Interviewer: The target is a DUF4913 domain-containing protein from Streptomyces: MPTMSAEHPEDPEVQEEPAPPTQPEADGTDEDDQEAESKPQFILYLDGAEYVQQLRRLTLWVHHVLLPVYGSEVTSSTPWCTRWWEHAEAVVRLHGLWLAWGDLTGPGSDALGPATWHRDHLTSVMNTLRGTDGPFAGCKPGIHRKSDPFPIGEADPFAP

The starting design is an 89-residue minibinder: QEKISRDEYILQMWFNFLEFLKKLIKKEAKNMSENEKKKLYEEAEEFLEEMRDPLSKLLKKLYGMSEEEFKEKFKKYIREIFGEEFLDQ

Predicted starting complex, target first:
């Protein structure tokens, strides 16, 4: 049975991912060979310093990888909040997307992982977040950027 | 208001997050032991280091800012936001 491309063209089986996502980068020693695949630390379980740590790591990925490549122009029909981390739904959905990205496109992943991530996870999350009935729909106008019109106010974003 | 390009949007989000991060660190540190505070500050410093290159490239693209100018202005900005001791850590 050749498995090159016709592994399972049907949708249901391709979307099954039995392996848990690998944590993008666990701090500490070599821990992946011990705690029964210690459960991914989904950000909903976290508070305090661990929440801050995961939110910072997520923000790096969102701003450095996700939006520069996949972010489209912001419009009323495709909103995106400049303070997205203040929307709990966005945080948890993007964290899940990032964990899936690590699992499906990281070292040791299947060659089909990137295509699976694009089709099954990226599209779903971005359509949900950027929908007109999604979490960003009511706050996109940048209404509260008046105190710091940072890139639009002046030529030097570091100006006093 | 003027239309904001994707790059300008991302730049605004970087700076919005820096202000949020300052507030969050200050709030969380109040209830932390010295070891926990040290770890929190080390994580913040790592974040600032990792965002420097993308931020520098974005500012060069949008405003023509040189790497030397960016280094000086970023250092001054972080000092103003987080204080001198943060930079000396």
């Amino acid at each position: 049975m050749p498995t090159m491309s016709a592994e399972h063209p049907e949708d249901p089986e391709v979307q099954e991912e039995p392996a848990p996502p690998t944590q993008p980068e666990a701090d500490g020693t070599d821990e992946d060979d011990q705690e029964a695949e210690s459960k991914p630390q989904f950000i909903l379980y976290l508070d305090g310093a661990e929440y801050v740590q995961q939110l910072r790591r997520l923000t790096l990925w969102v701003h450095h990888v996700l939006l520069p490549v996949y972010g489209s122009e912001v419009t009323s029909s495709t909103p995106w909040c400049t303070r997205w981390w203040e929307h709990a739904e966005a945080v948890v959905r993007l964290h899940g997307l990032w964990l899936a990205w690590g699992d499906l496109t990281g070292p040791g992943s299947d060659a089909l992982g990137p295509a699976t991530w694009h089709r099954d996870h990226l599209t779903s999350v971005m359509n949900t977040l950027r929908g007109t009935d999604g979490p960003f729909a009511g706050c996109k106008p940048g209404i509260h950027r008046k105190s710091d019109p940072f890139p639009i106010g002046e030529a030097d974003p570091f100006a006093p | 208001q003027e239309k904001i390009s994707r790059d300008e949007y991302i730049l605004q989000m970087w700076f919005n997050f820096l202000e949020f991060l300052k507030k969050l660190i200050k709030k969380e540190a109040k209830n932390m032991s010295e070891n926990e505070k040290k770890k929190l500050y080390e994580e913040a410093e790592e974040f600032l280091e990792e965002m420097r290159d993308p931020l520098s490239k974005l500012l060069k693209k949008l405003y023509g800012m040189s790497e030397e100018e960016f280094k000086e202005k970023f250092k001054k900005y972080i000092r103003e936001i987080f204080g001198e001791e943060f930079l000396d850590q």

Where do they meet?

Designer: The binder's first two helices lie along the target's helical stretch from A49 to V69, and helix 1 also reaches the loops and helix around W80 and W85. The structures and binding effects are all computed and would need testing by experiment.

Interviewer: What do the binder substitutions F20L, in helix 1, and Y77F, in helix 3, do together?

Designer: Predicted affinity is essentially unchanged, so the start remains the best design so far. Leucine keeps the contact with the target's W85 but loses L55, and the binder shifts. Neither residue at 77 steadily touches the target.

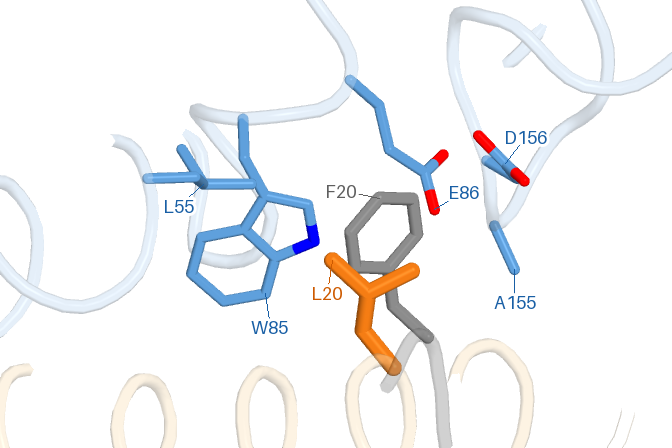
F20L near target L55 and W85, with the old side chain gray, the new one orange and target residues blue. In every panel, a dashed line is a polar contact in that particular model; only those that persist from model to model count as bonds in the text.

Interviewer: What about R6E with E19R, both in helix 1?

Designer: The predicted effect is negative, and the mutant cannot be placed reliably. R6 hydrogen-bonds to the target backbone at P68 and G71, while E19 has no steady partner. Glutamate cannot donate those bonds, a plausible cause, though the substitutions aren't separated.

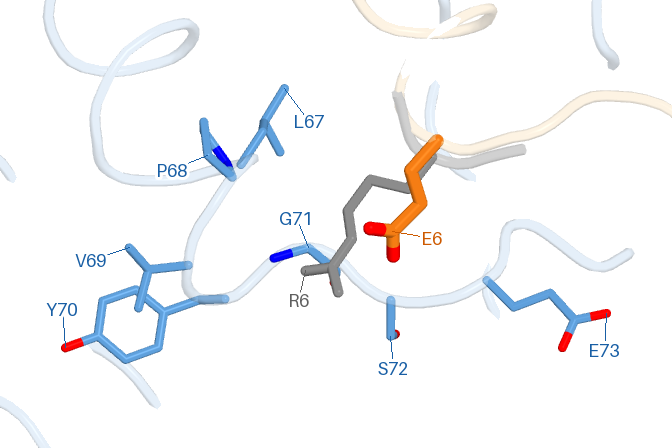
R6E beside target P68, G71 and E73.

Interviewer: And F15I with E28F, on the same helix?

Designer: There is no real predicted change. Position 15 stays clear of the target. E28 touches G48, and phenylalanine adds D47, Y51 and V52, apparently to little benefit.

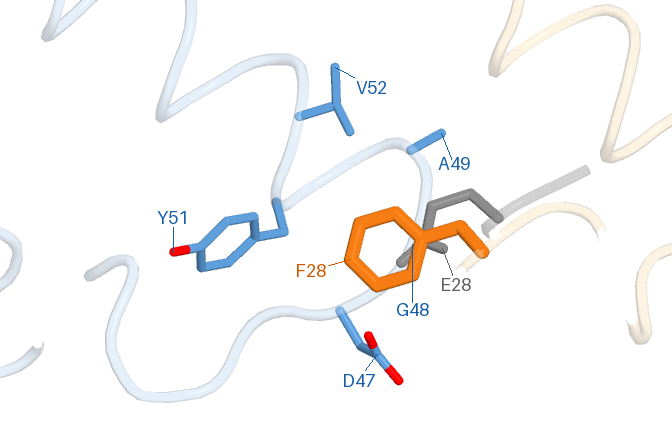
E28F with target D47, G48, Y51 and V52.

Interviewer: How does R6Q fare alone?

Designer: Predicted affinity holds about level. Glutamine trades the bonds to target P68 and G71 for one to the L67 backbone, and binder E19 gains a salt bridge with target R83. Arginine seems replaceable here.

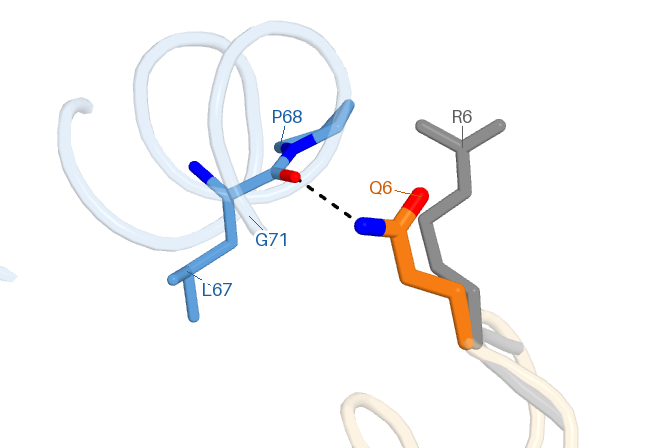
R6Q near target L67, P68 and G71, with the old binder overlaid on the new pose.

Interviewer: What happens with W14F and F20V in helix 1?

Designer: A large predicted loss, with no dependable binding geometry. W14 rests against the target's L60, H63 and H64, and F20 against L55 and W85. Shrinking both probably removes too much hydrophobic surface.

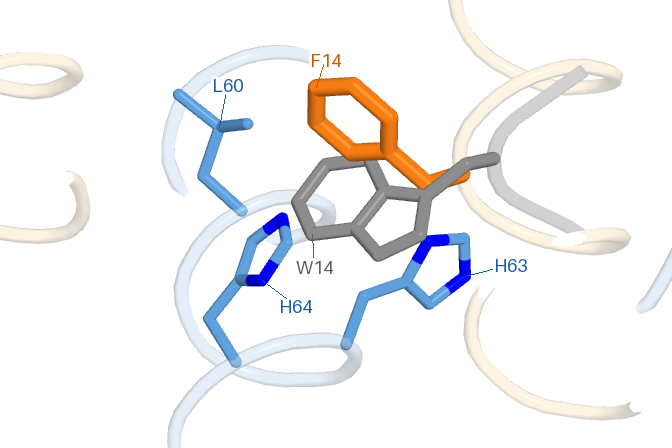
W14F with target L60, H63 and H64.

Interviewer: And A44S, in helix 2?

Designer: Predicted affinity increases greatly, making this the best design so far. Alanine has no steady target contact, whereas the serine hydroxyl hydrogen-bonds to the target's R56. That added partner for the arginine likely explains the gain, even though binder E43 loses its hydrogen bond to target Q53.

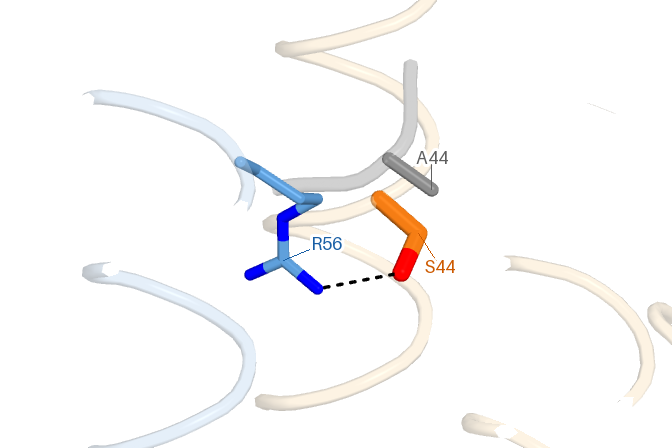
A44S next to target R56.

Interviewer: With S44 in place, what does R6Y do?

Designer: Predicted affinity is much lower. Tyrosine gives up the bonds to target P68 and G71, bonds to the L67 backbone and lies against L67, G71 and S72. Glutamine made a similar trade harmlessly, so the rigid ring may be the problem.

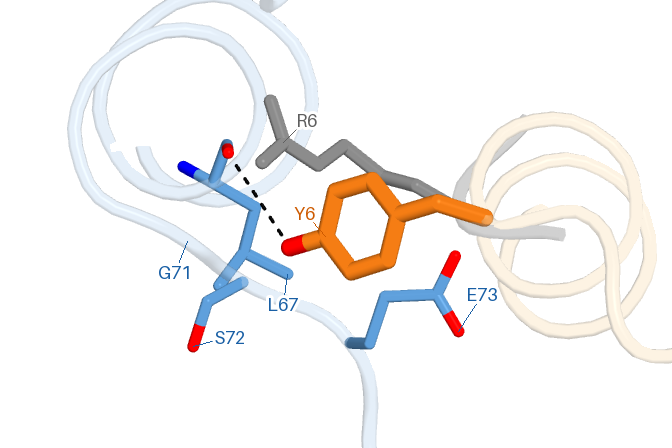
R6Y near target L67, G71 and S72, with the old binder overlaid.

Interviewer: What about L21R in helix 1 with E43K in helix 2?

Designer: The predicted effect is strongly negative. L21 leans on the target's R56 and E43 forms a salt bridge with it. In the mutant, R21 puts a positive charge beside R56, K43 loses contact with the target, and the binder moves. Lost attraction and added repulsion could both contribute.

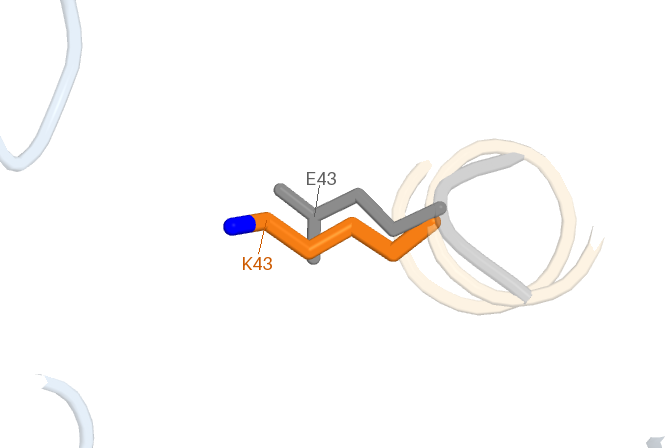
E43K with the old binder overlaid and no target residue close enough to draw.

Interviewer: And M13Q with W14Y, neighbors in helix 1?

Designer: Predicted affinity decreases. Methionine nestles among the target's H63, L67, W80, T82 and W85, while glutamine loses L67 but hydrogen-bonds to W80. Tyrosine keeps tryptophan's contact with H63 but not L60, and the binder repositions. Either substitution could be responsible.

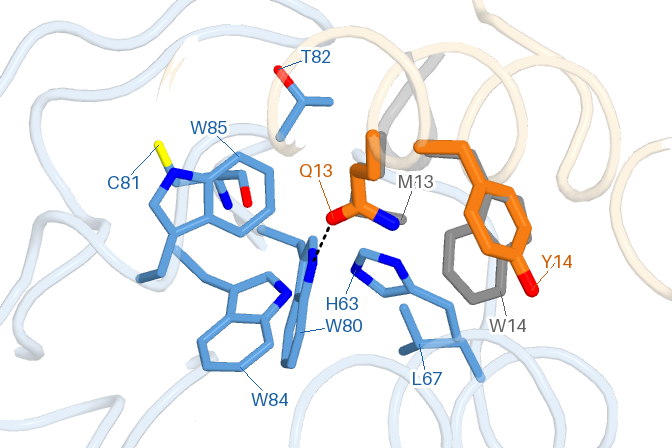
M13Q and W14Y with target H63, L67, W80 and W85.

Interviewer: How do Y9F and F17H, also in helix 1, turn out?

Designer: Predicted affinity falls sharply, and no trustworthy complex emerges. Y9 touches the target's V74, W80, T82 and P141 and hydrogen-bonds to the W80 backbone. F17 sits among L55, R56, T59 and W85. Removing a hydroxyl and making a hydrophobic contact polar may each be costly.

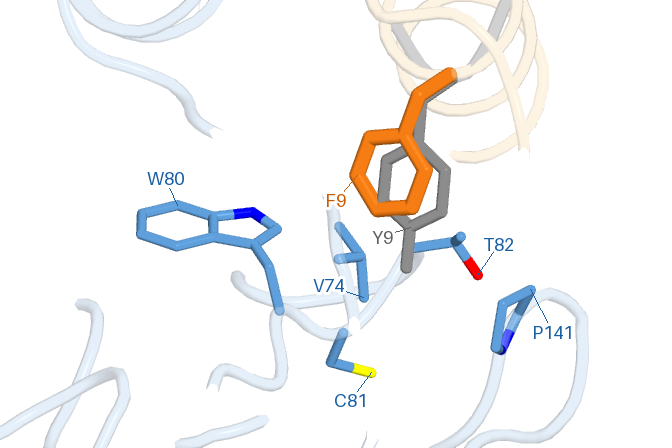
Y9F overlaid on the earlier pose, near target V74, W80 and T82.

Interviewer: What about R6K with E43Y?

Designer: A predicted loss. Lysine keeps the backbone bonds to target P68 and G71 and adds L67. Tyrosine still touches Q53 but cannot form the salt bridge with R56, which makes it the likelier cause.

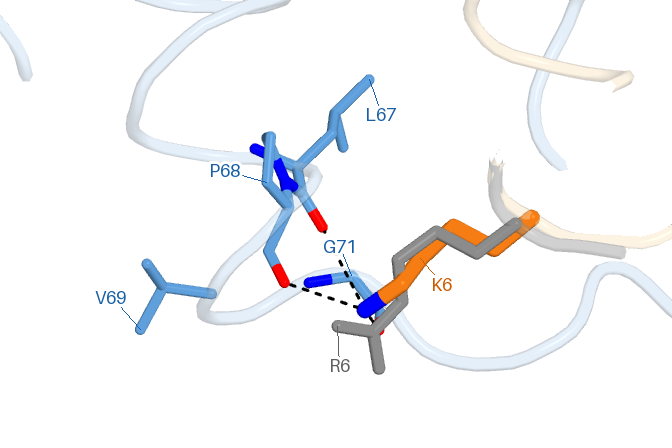
R6K with target L67, P68 and G71.

Interviewer: And I10A, in helix 1, with E43D?

Designer: Predicted affinity is far lower. Alanine loses isoleucine's contacts with the target's H63, L67 and P68, and the binder shifts. Aspartate loses Q53 but keeps the R56 salt bridge, so I suspect the missing hydrophobic bulk matters more.

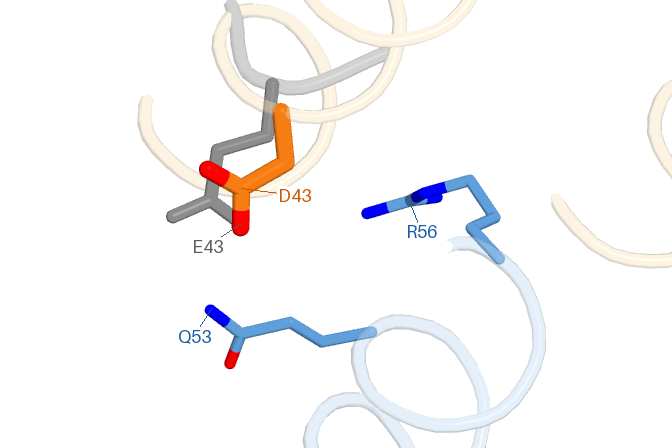
E43D near target Q53 and R56, with the old binder overlaid.

Interviewer: What does M13Q do alongside L40E, in helix 2?

Designer: This is a predicted gain, and both substitutions join the best design so far. Position 40 exchanges contact with the target's V52 for a salt bridge to R56. Q13 loses L67 but hydrogen-bonds to H63 and W80. The binder resettles, with its I4 pairing backbone to backbone with target V74. Neither substitution can take sole credit, but Q13 is evidently tolerated, which casts suspicion on W14Y earlier.

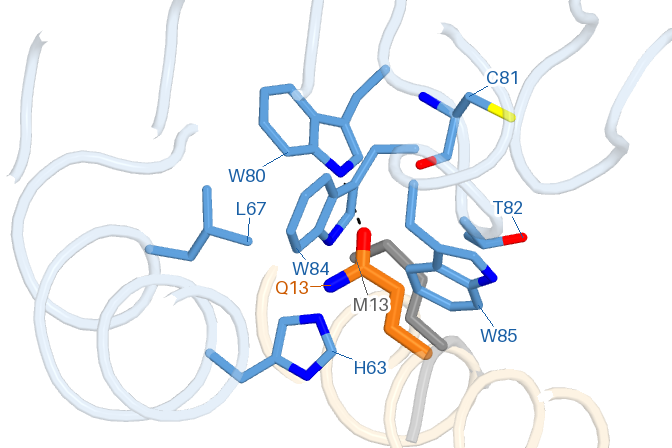
M13Q among target H63, W80, T82 and W85, with the old binder overlaid.

Interviewer: From there, what about I10W and E40W?

Designer: The predicted effect is heavily negative. W10 loses the target's P68, keeps L67 and spreads onto G71, V74 and W80. W40 touches A49 and V52 but forfeits the R56 salt bridge. The binder moves and its I4 backbone pairing disappears, so the added bulk may be displacing it.

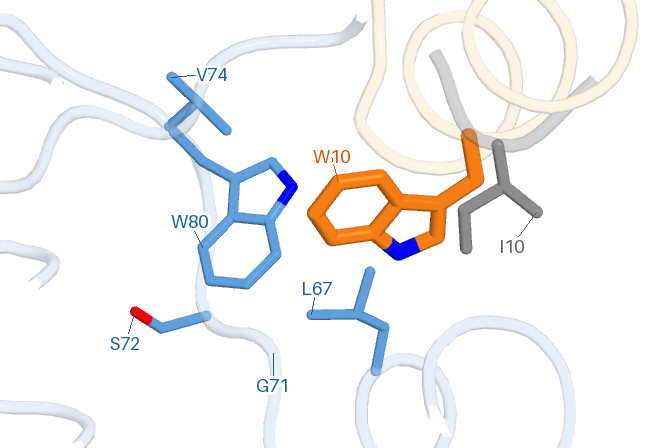
I10W near target L67, G71, V74 and W80, with the old binder overlaid.

Interviewer: And N16D in helix 1 with P54F in helix 2?

Designer: Predicted affinity decreases steeply. N16 hydrogen-bonds to the target's T82 and R83, and aspartate replaces those bonds with a salt bridge to R83. F54 touches H64, as proline does. The binder shifts and loses the I4 pairing. The amide may suit this spot better than a charge, though replacing proline could also alter helix 2.

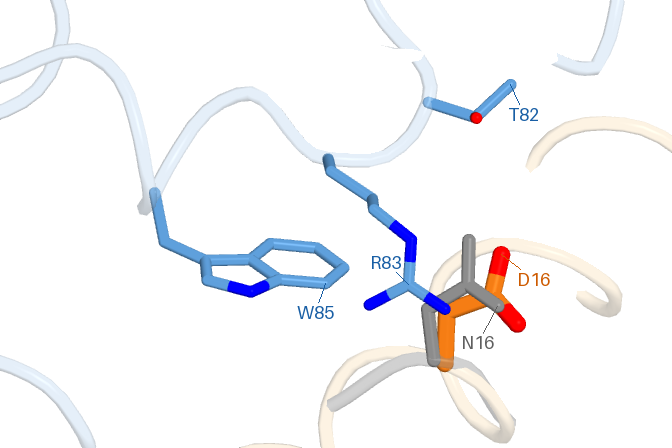
N16D with target T82, R83 and W85.

Interviewer: How does R6Q fare with N16L?

Designer: Predicted affinity is lower. Q6 bonds to the target's S72 backbone instead of P68 and G71. Leucine touches T82, R83 and W85 without asparagine's hydrogen bonds, and again the binder moves and the I4 pairing goes. R6Q was neutral in the starting design, which points tentatively to N16L.

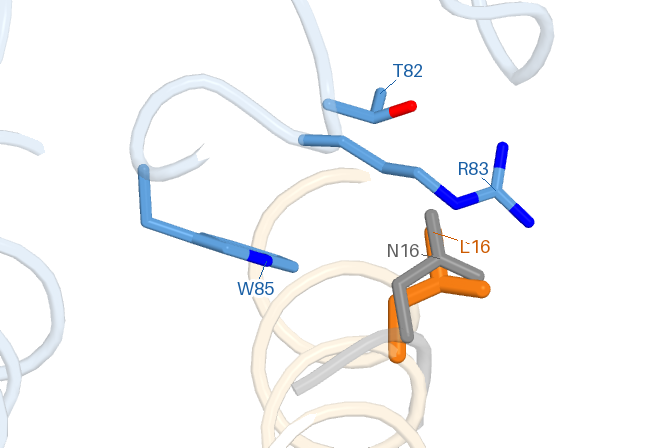
N16L with target T82, R83 and W85.

Interviewer: What about E8D with L24R, both in helix 1?

Designer: The predicted effect is positive, so both are kept. Position 8 has no steady target contact either way. R24 retains leucine's contact with the target's V52 but brings a like charge near R56. Elsewhere, binder I4, Q13 and F15 gain target I152, W84 and P157, respectively. The substituted residues' own contacts don't explain the improvement.

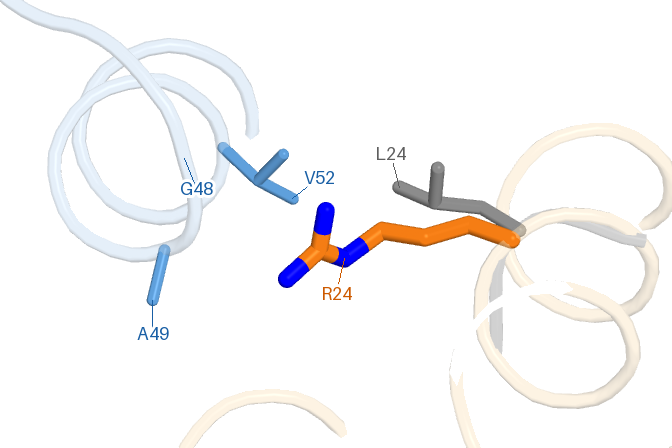
L24R near target G48, A49 and V52, with the old binder overlaid.

Interviewer: Which design comes out best overall?

Designer: That last mutant, carrying E8D, M13Q, L24R, L40E and A44S. Its predicted affinity is far higher than the start's, and its interface is modelled confidently.

Its sequence is: QEKISRDDYILQQWFNFLEFLKKRIKKEAKNMSENEKKKEYEESEEFLEEMRDPLSKLLKKLYGMSEEEFKEKFKKYIREIFGEEFLDQ

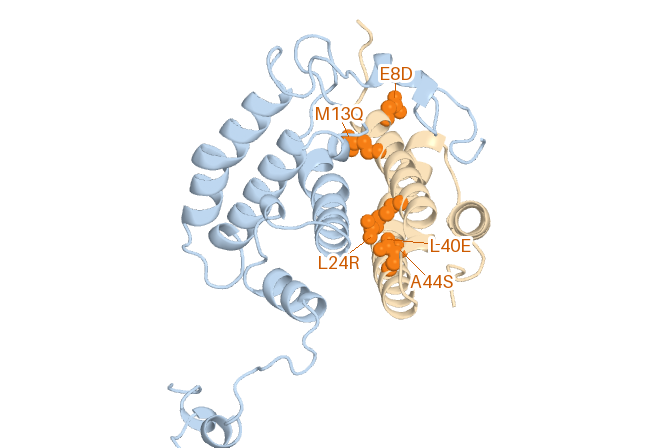
The final complex, with the target pale blue, the binder pale orange and the changed side chains as orange spheres.

Interviewer: So what does this target want from a binder?

Designer: The predictions favor acidic and hydroxyl partners for the target's R56: binder E40, E43 and especially S44, the one substitution that gives a gain alone. Along helix 1, they favor a medium hydrophobic residue at 10, aromatics at 9, 14 and 17, and hydrogen-bonding amides at 13 and 16. Position 20 tolerates leucine, and position 6 seems to suit a flexible hydrogen-bond donor facing the target backbone. In the final model, binder F15, L59, Y63 and helix 3 also hold the target's tail around P157 and F158, though no mutant tests that interface directly.

The predictions argue against tyrosine at 6. With less certainty, since these substitutions come in pairs, they disfavor glutamate at 6, a tiny or very bulky residue at 10, a smaller ring at 14, and losing the amide at 16 or the acids at 40 and 43. Positive charge near the target's R56 calls for care: R21 appears in a large predicted loss, but R24 in a predicted gain.